Interviewer: The target is heterocyst differentiation ATP-binding protein HepA, from Rhodobacterales.

Target sequence: MTEPDLRARLTLLPQRTALVAGSIRKNLALSRDDLDDTEAWAALQAAALDGVIRAKGGLDAPLGEAGAGLSGGEARRLALARALLRRPRVLLLDEPTEGLDPVTAARALHGIRAYLPDAAILTTSHRSAELGWADRVILLT

Starting binder: MYIYFSDKMEKLEKEDPEAFELLRAFVEYYFKKPPGERQAFIDENGPKGLGEAILAEGRKIIEENQ

Backbone model:
Amino acid sequence: MTEPDLRARLTLLPQRTALVAGSIRKNLALSRDDLDDTEAWAALQAAALDGVIRAKGGLDAPLGEAGAGLSGGEARRLALARALLRRPRVLLLDEPTEGLDPVTAARALHGIRAYLPDAAILTTSHRSAELGWADRVILLT
Amino acid sequence: MYIYFSDKMEKLEKEDPEAFELLRAFVEYYFKKPPGERQAFIDENGPKGLGEAILAEGRKIIEENQ
Repeated sequence: MTEPDLRARLTLLPQRTALVAGSIRKNLALSRDDLDDTEAWAALQAAALDGVIRAKGGLDAPLGEAGAGLSGGEARRLALARALLRRPRVLLLDEPTEGLDPVTAARALHGIRAYLPDAAILTTSHRSAELGWADRVILLT
Repeated sequence: MYIYFSDKMEKLEKEDPEAFELLRAFVEYYFKKPPGERQAFIDENGPKGLGEAILAEGRKIIEENQ
């Protein structure tokens, strides 16, 4: 992996993310020009959102402005799936599990590592229960 | 607030120590900011080219501390 490659493959998922009106597919496709359904579902599964999206009618399920139709946690996970589809080498996640129950949070964290096994990943959280996911932990005060 | 790292962060440091130093400077600066200030950086620099903006900000932080 070369320096230019690495610099081009850095992504940050901020605490608040913009979703666009249209559909689940439209939002995921913002990361990829040639998104296929198999990869779309894999990214949703990695974000622990695939069950929710199937229940809403699949990739063509409609979304309103600012992600209307999804809860805050669901919208954040859709944005996470979109970030995963960029296939970054370095991924910075600003409190990606905030608002999620512990089981869903654990699924998402493990799903991210499985989806991007070669990526350097940094996650912030207020939850000490997530220590088992990380290889190193630093407390910011 | 906790910062959690995957083991590939150490690999990044060995493979590209200059890029890692820029990233570290950005992370220490950005995540200490209040949420509104973090959002302002995103609004100003994203979504396209955000990775390059992050590393450029890291370089700026390092140079201003010299």

Designer: All structures and binding outcomes here are computed predictions, not measurements.

Interviewer: The first trial makes the binder replacements L23A and F26L. What happens?

Designer: In helix 2, L23 rests against target L10 and L92, and F26 against target L12 and L92. The pair is predicted to destabilize the complex. A23 only grazes the target, and L26 keeps just L92. Smaller side chains probably cover this hydrophobic patch less well, though neither can be blamed alone.

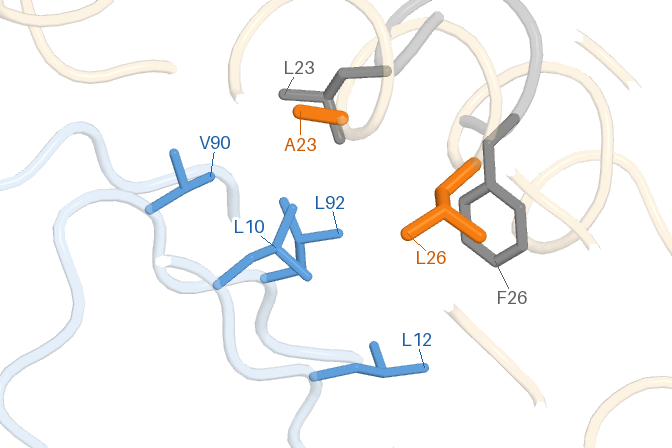
L23A and F26L near target L10, L12, V90 and L92, with old side chains gray, new ones orange and target residues blue. In every panel, a dashed line is a polar contact in that particular model; the text follows the consensus of the predictions, so the two can differ.

Interviewer: What about S6N?

Designer: S6, in the loop after the binder's strand, hydrogen-bonds to the backbone of target I121. Asparagine is predicted to stabilize the complex, so it enters the template, the best design so far. It keeps the I121 bonds, adds one to the target's A119 backbone and touches A120. Its longer amide likely reaches a partner that serine cannot.

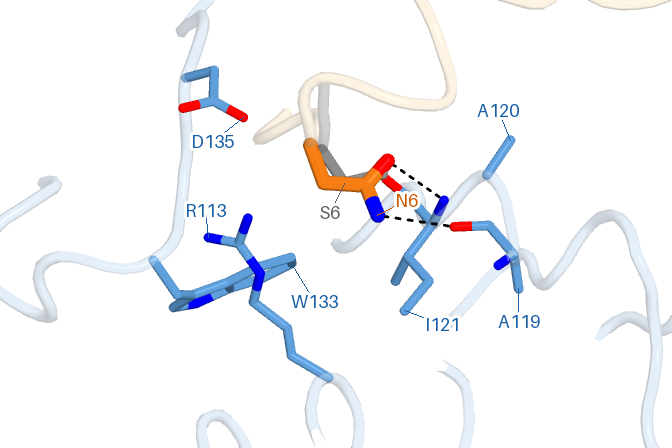
S6N beside target A119, A120 and I121.

Interviewer: And R38K, in helix 3?

Designer: R38 hydrogen-bonds to target Q15 and forms salt bridges with D94 and E95. Predicted stability is about the same, and the template keeps arginine. Lysine holds Q15 and D94, so the E95 bridge may be dispensable, or offset by new salt bridges elsewhere.

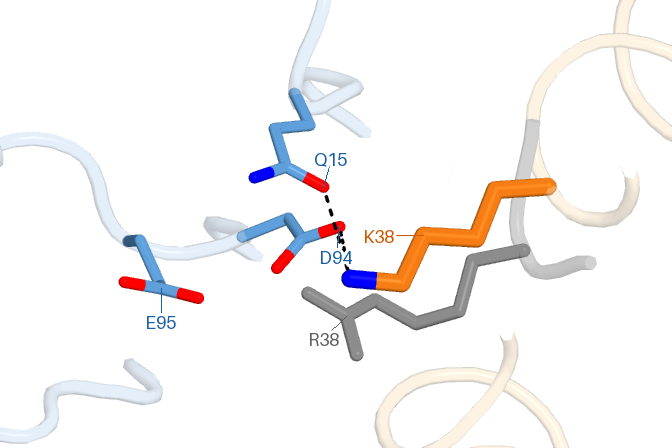
R38K with target Q15, D94 and E95.

Interviewer: What does N6A do?

Designer: It removes the amide bonded to target A119 and I121, and is predicted to destabilize the complex. Only the main-chain bond to I121 survives, which suggests that the side chain's bonds matter.

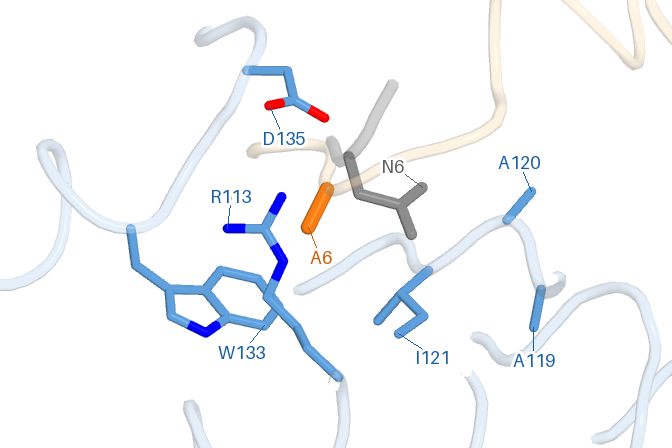
N6A near target A119, A120 and I121.

Interviewer: How do F5M and K32R fare together?

Designer: F5, in the strand, lies against target L122, R136 and I138, while K32 in helix 2 touches target L140. This trial is predicted to stabilize the complex, and both replacements join the template. M5 preserves the ring's contacts, and R32 adds a hydrogen bond to the target's T141 backbone. That bond may help, but neither replacement is tested alone.

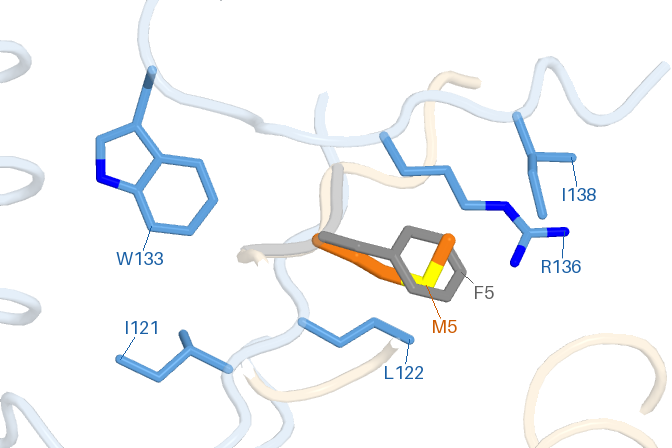
F5M against target L122, R136 and I138.

Interviewer: What about L12I, in the binder's helix 1?

Designer: That leucine touches target M1. Predicted stability hardly changes, so leucine stays. Isoleucine meets target V90 and A120 instead, apparently trading one hydrophobic contact for a comparable one.

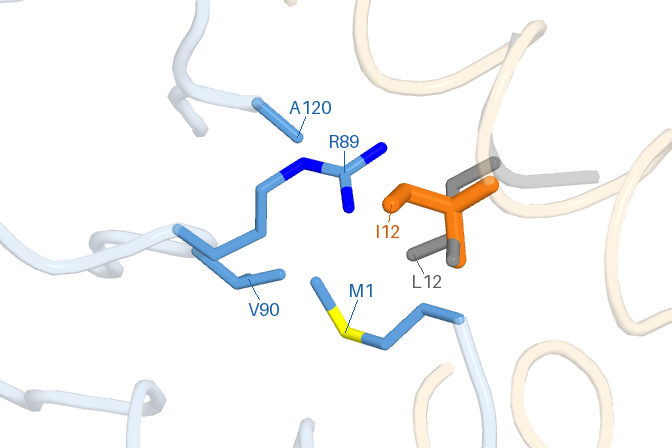
Binder L12I among target M1, V90 and A120.

Interviewer: And E10Q with L22G?

Designer: E10 in helix 1 only brushes target R136, as L22 in helix 2 does target E3. Together, the replacements are predicted to destabilize the complex. Q10 stays marginal, G22 has no lasting contact, and binder F26 loses target L12. Glycine may loosen the helix, although its effect is not isolated.

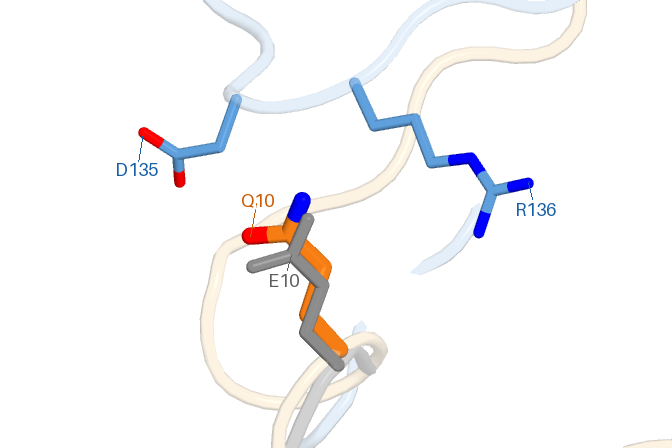
E10Q near target D135 and R136.

Interviewer: What comes of K8Q and L23W?

Designer: K8 in helix 1 lies along target D118, A119 and A120, and L23 meets target L10 and L92. The prediction is a destabilized complex. Q8 keeps its neighbours, whereas W23 exchanges L10 for target L122, and helix 4 loses some contacts. The bulky ring is a plausible cause, but Q8 could contribute.

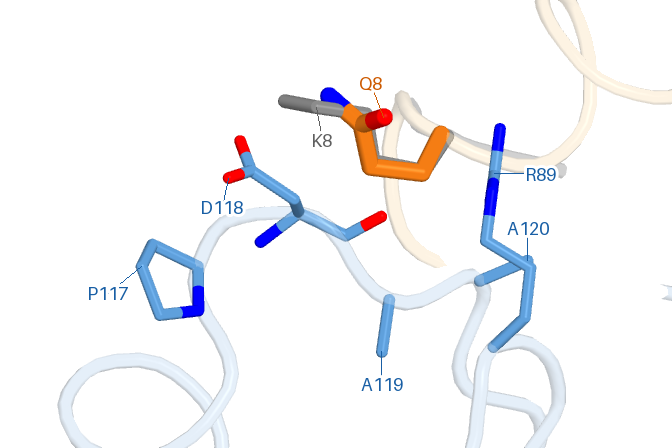
K8Q alongside target D118, A119 and A120.

Interviewer: How about Y4W, in the strand?

Designer: Y4 nestles among target S125, E130, L131, W133, A134 and V137, and hydrogen-bonds to the R127 backbone. Tryptophan is predicted to destabilize the complex. It gains packing against target L109 and T123 but loses V137 and the R127 bond. The site probably suits tyrosine's combination of ring and hydroxyl.

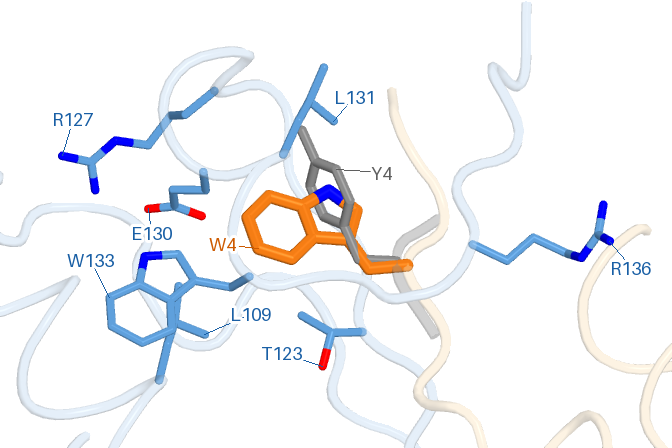
Y4W among target L109, T123, R127 and W133.

Interviewer: And N6M?

Designer: N6 bonds to the target backbone at A119 and I121. Replacing it with methionine is predicted to destabilize the complex. M6 touches target R113, I121 and W133 and keeps the main-chain bond, but this packing seemingly cannot make up for the amide's hydrogen bonds.

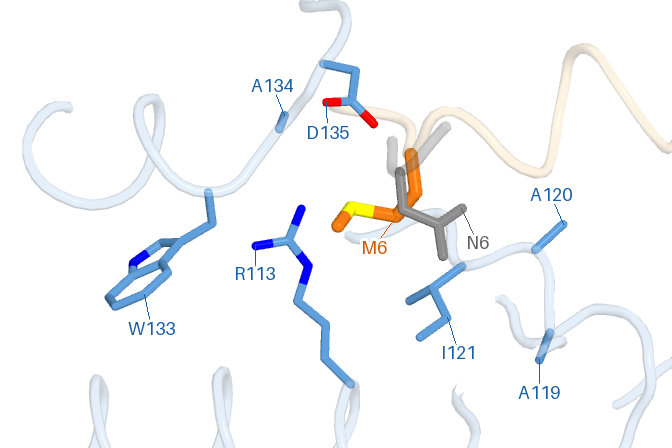
N6M with target R113, A119, I121 and W133.

Interviewer: What happens with D7N and F31R?

Designer: D7 in helix 1 bonds through its backbone to target D135, despite their like charges. F31 in helix 2 covers target D94 and T124. This combination is predicted to destabilize the complex. N7 keeps the bond without the repulsion, but R31 merely skims target L140, and binder R38 loses its bridge to target E95. Losing the ring may outweigh any relief of charge, though the effects are not separated.

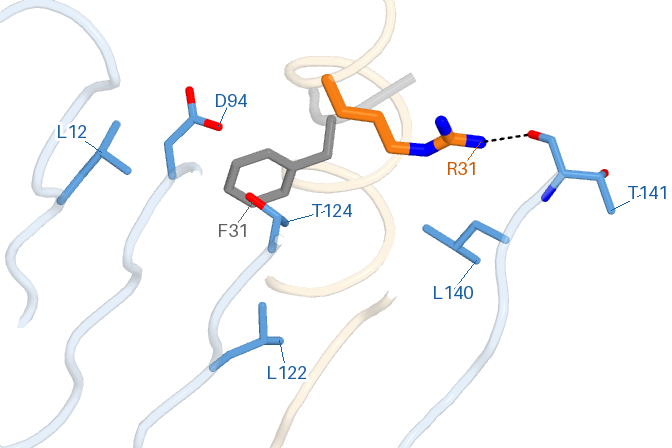
F31R near target D94, T124 and L140.

Interviewer: And M5R with D16F?

Designer: M5 contacts target L122, R136 and I138, while D16, in a loop, grazes the target's N-terminus. The complex is predicted to be about as stable, so the template stands. R5 keeps the backbone bonds but loses I138 and sits near the positive R136. F16 settles against target M1 and T2, so a loss and a gain may cancel.

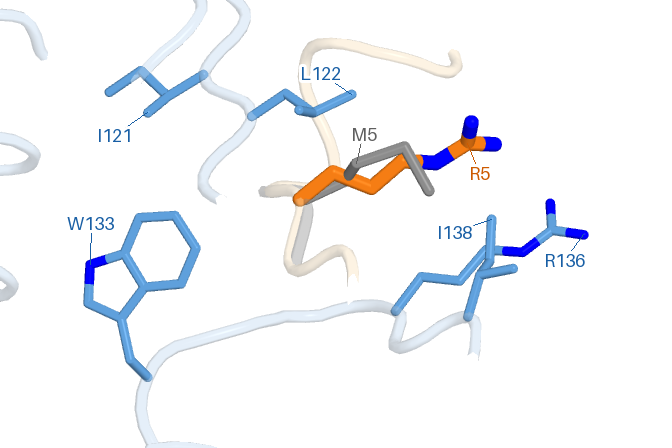
M5R beside target L122, R136 and I138.

Interviewer: What does F26M do?

Designer: F26 sits against target L12 and L92. Methionine is predicted to destabilize the complex greatly. It leaves both for target L10, which binder L23 and I54 no longer contact. The ring probably organizes the surrounding packing, consistent with the earlier trial containing F26L.

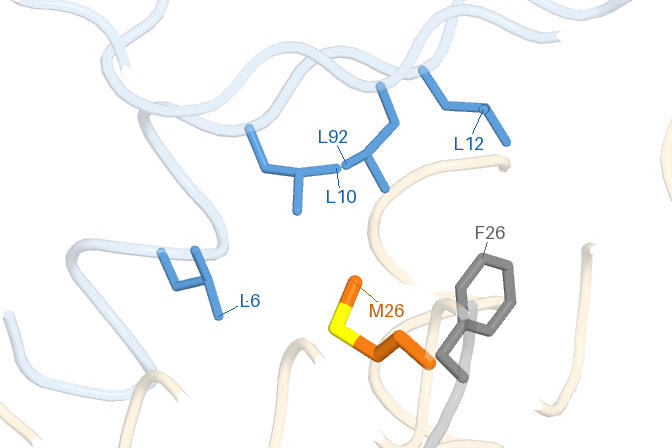
F26M among target L10, L12 and L92.

Interviewer: How does L23Y fare?

Designer: L23 touches target L10 and L92, and tyrosine there is predicted to destabilize the complex severely. Y23 meets target L6, L10 and V90 but loses L92, while binder M1, R32 and I42 also lose contacts. Accommodating the ring may shift the whole binder.

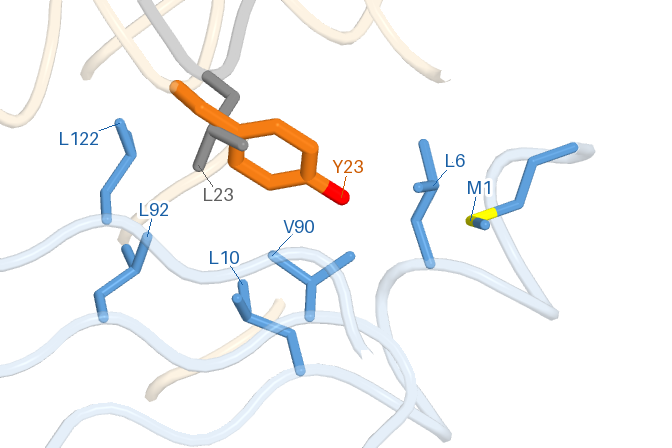
L23Y near target L6, L10, V90 and L92.

Interviewer: And L23D?

Designer: Starting from the same leucine contacts, predicted stability is essentially unchanged, and the template keeps L23. Aspartate retains target L10 and forms a salt bridge with target R9, which may compensate for lost packing. This position seems to tolerate charge better than aromatic bulk.

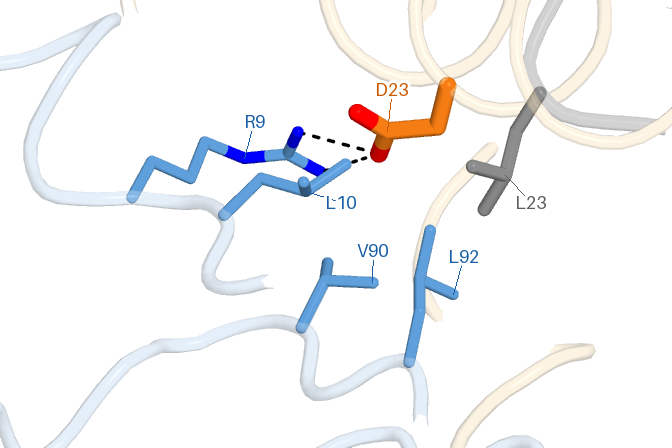
L23D with target R9, L10 and L92.

Interviewer: What about G51A, in helix 4?

Designer: G51 scarcely reaches target R7 and L10. Alanine is predicted to stabilize the complex and joins the template. It rests against both residues, so its methyl likely fills a small gap, and it may also steady the helix.

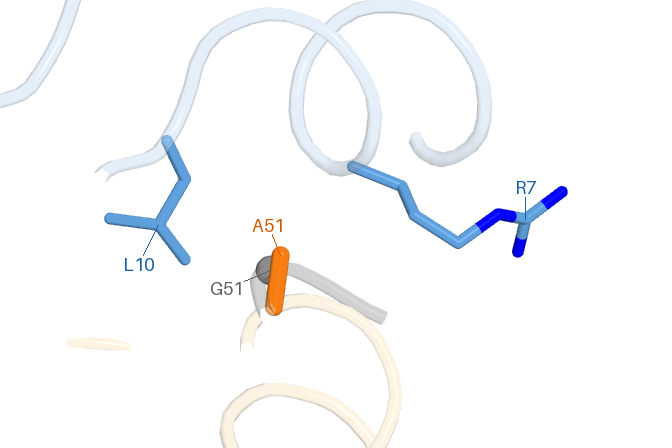
G51A beside target R7 and L10.

Interviewer: Which design is best overall?

Designer: The one carrying F5M, S6N, K32R and G51A. Its complex is predicted to be far more stable than the starting one, and its interface is modelled with confidence.

Final binder: MYIYMNDKMEKLEKEDPEAFELLRAFVEYYFRKPPGERQAFIDENGPKGLAEAILAEGRKIIEENQ

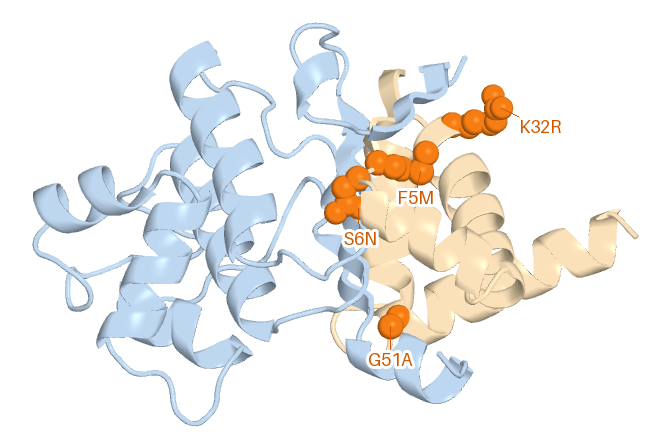
The final complex, with the target pale blue, the binder pale orange and side chains changed from the start as orange spheres.

Interviewer: So what does this target want from a binder?

Designer: The predictions favor a strand at binder positions 1 to 5 that pairs with the target's backbone, with tyrosine at 4 reaching target R127. Asparagine at 6 extends the bonding to target A119 and I121.

On the helices, they favor phenylalanine at 26 against target L12, leucine or aspartate at 23, and alanine at 51 against target R7 and L10. Methionine at 5 and arginine at 32 are supported only as a pair, while either arginine or lysine at 38 can pair with target D94.

They disfavor tryptophan at 4, alanine or methionine at 6, and especially tyrosine at 23 or methionine at 26. Paired trials also caution, less certainly, against glycine at 22, alanine or tryptophan at 23, leucine at 26 and arginine at 31.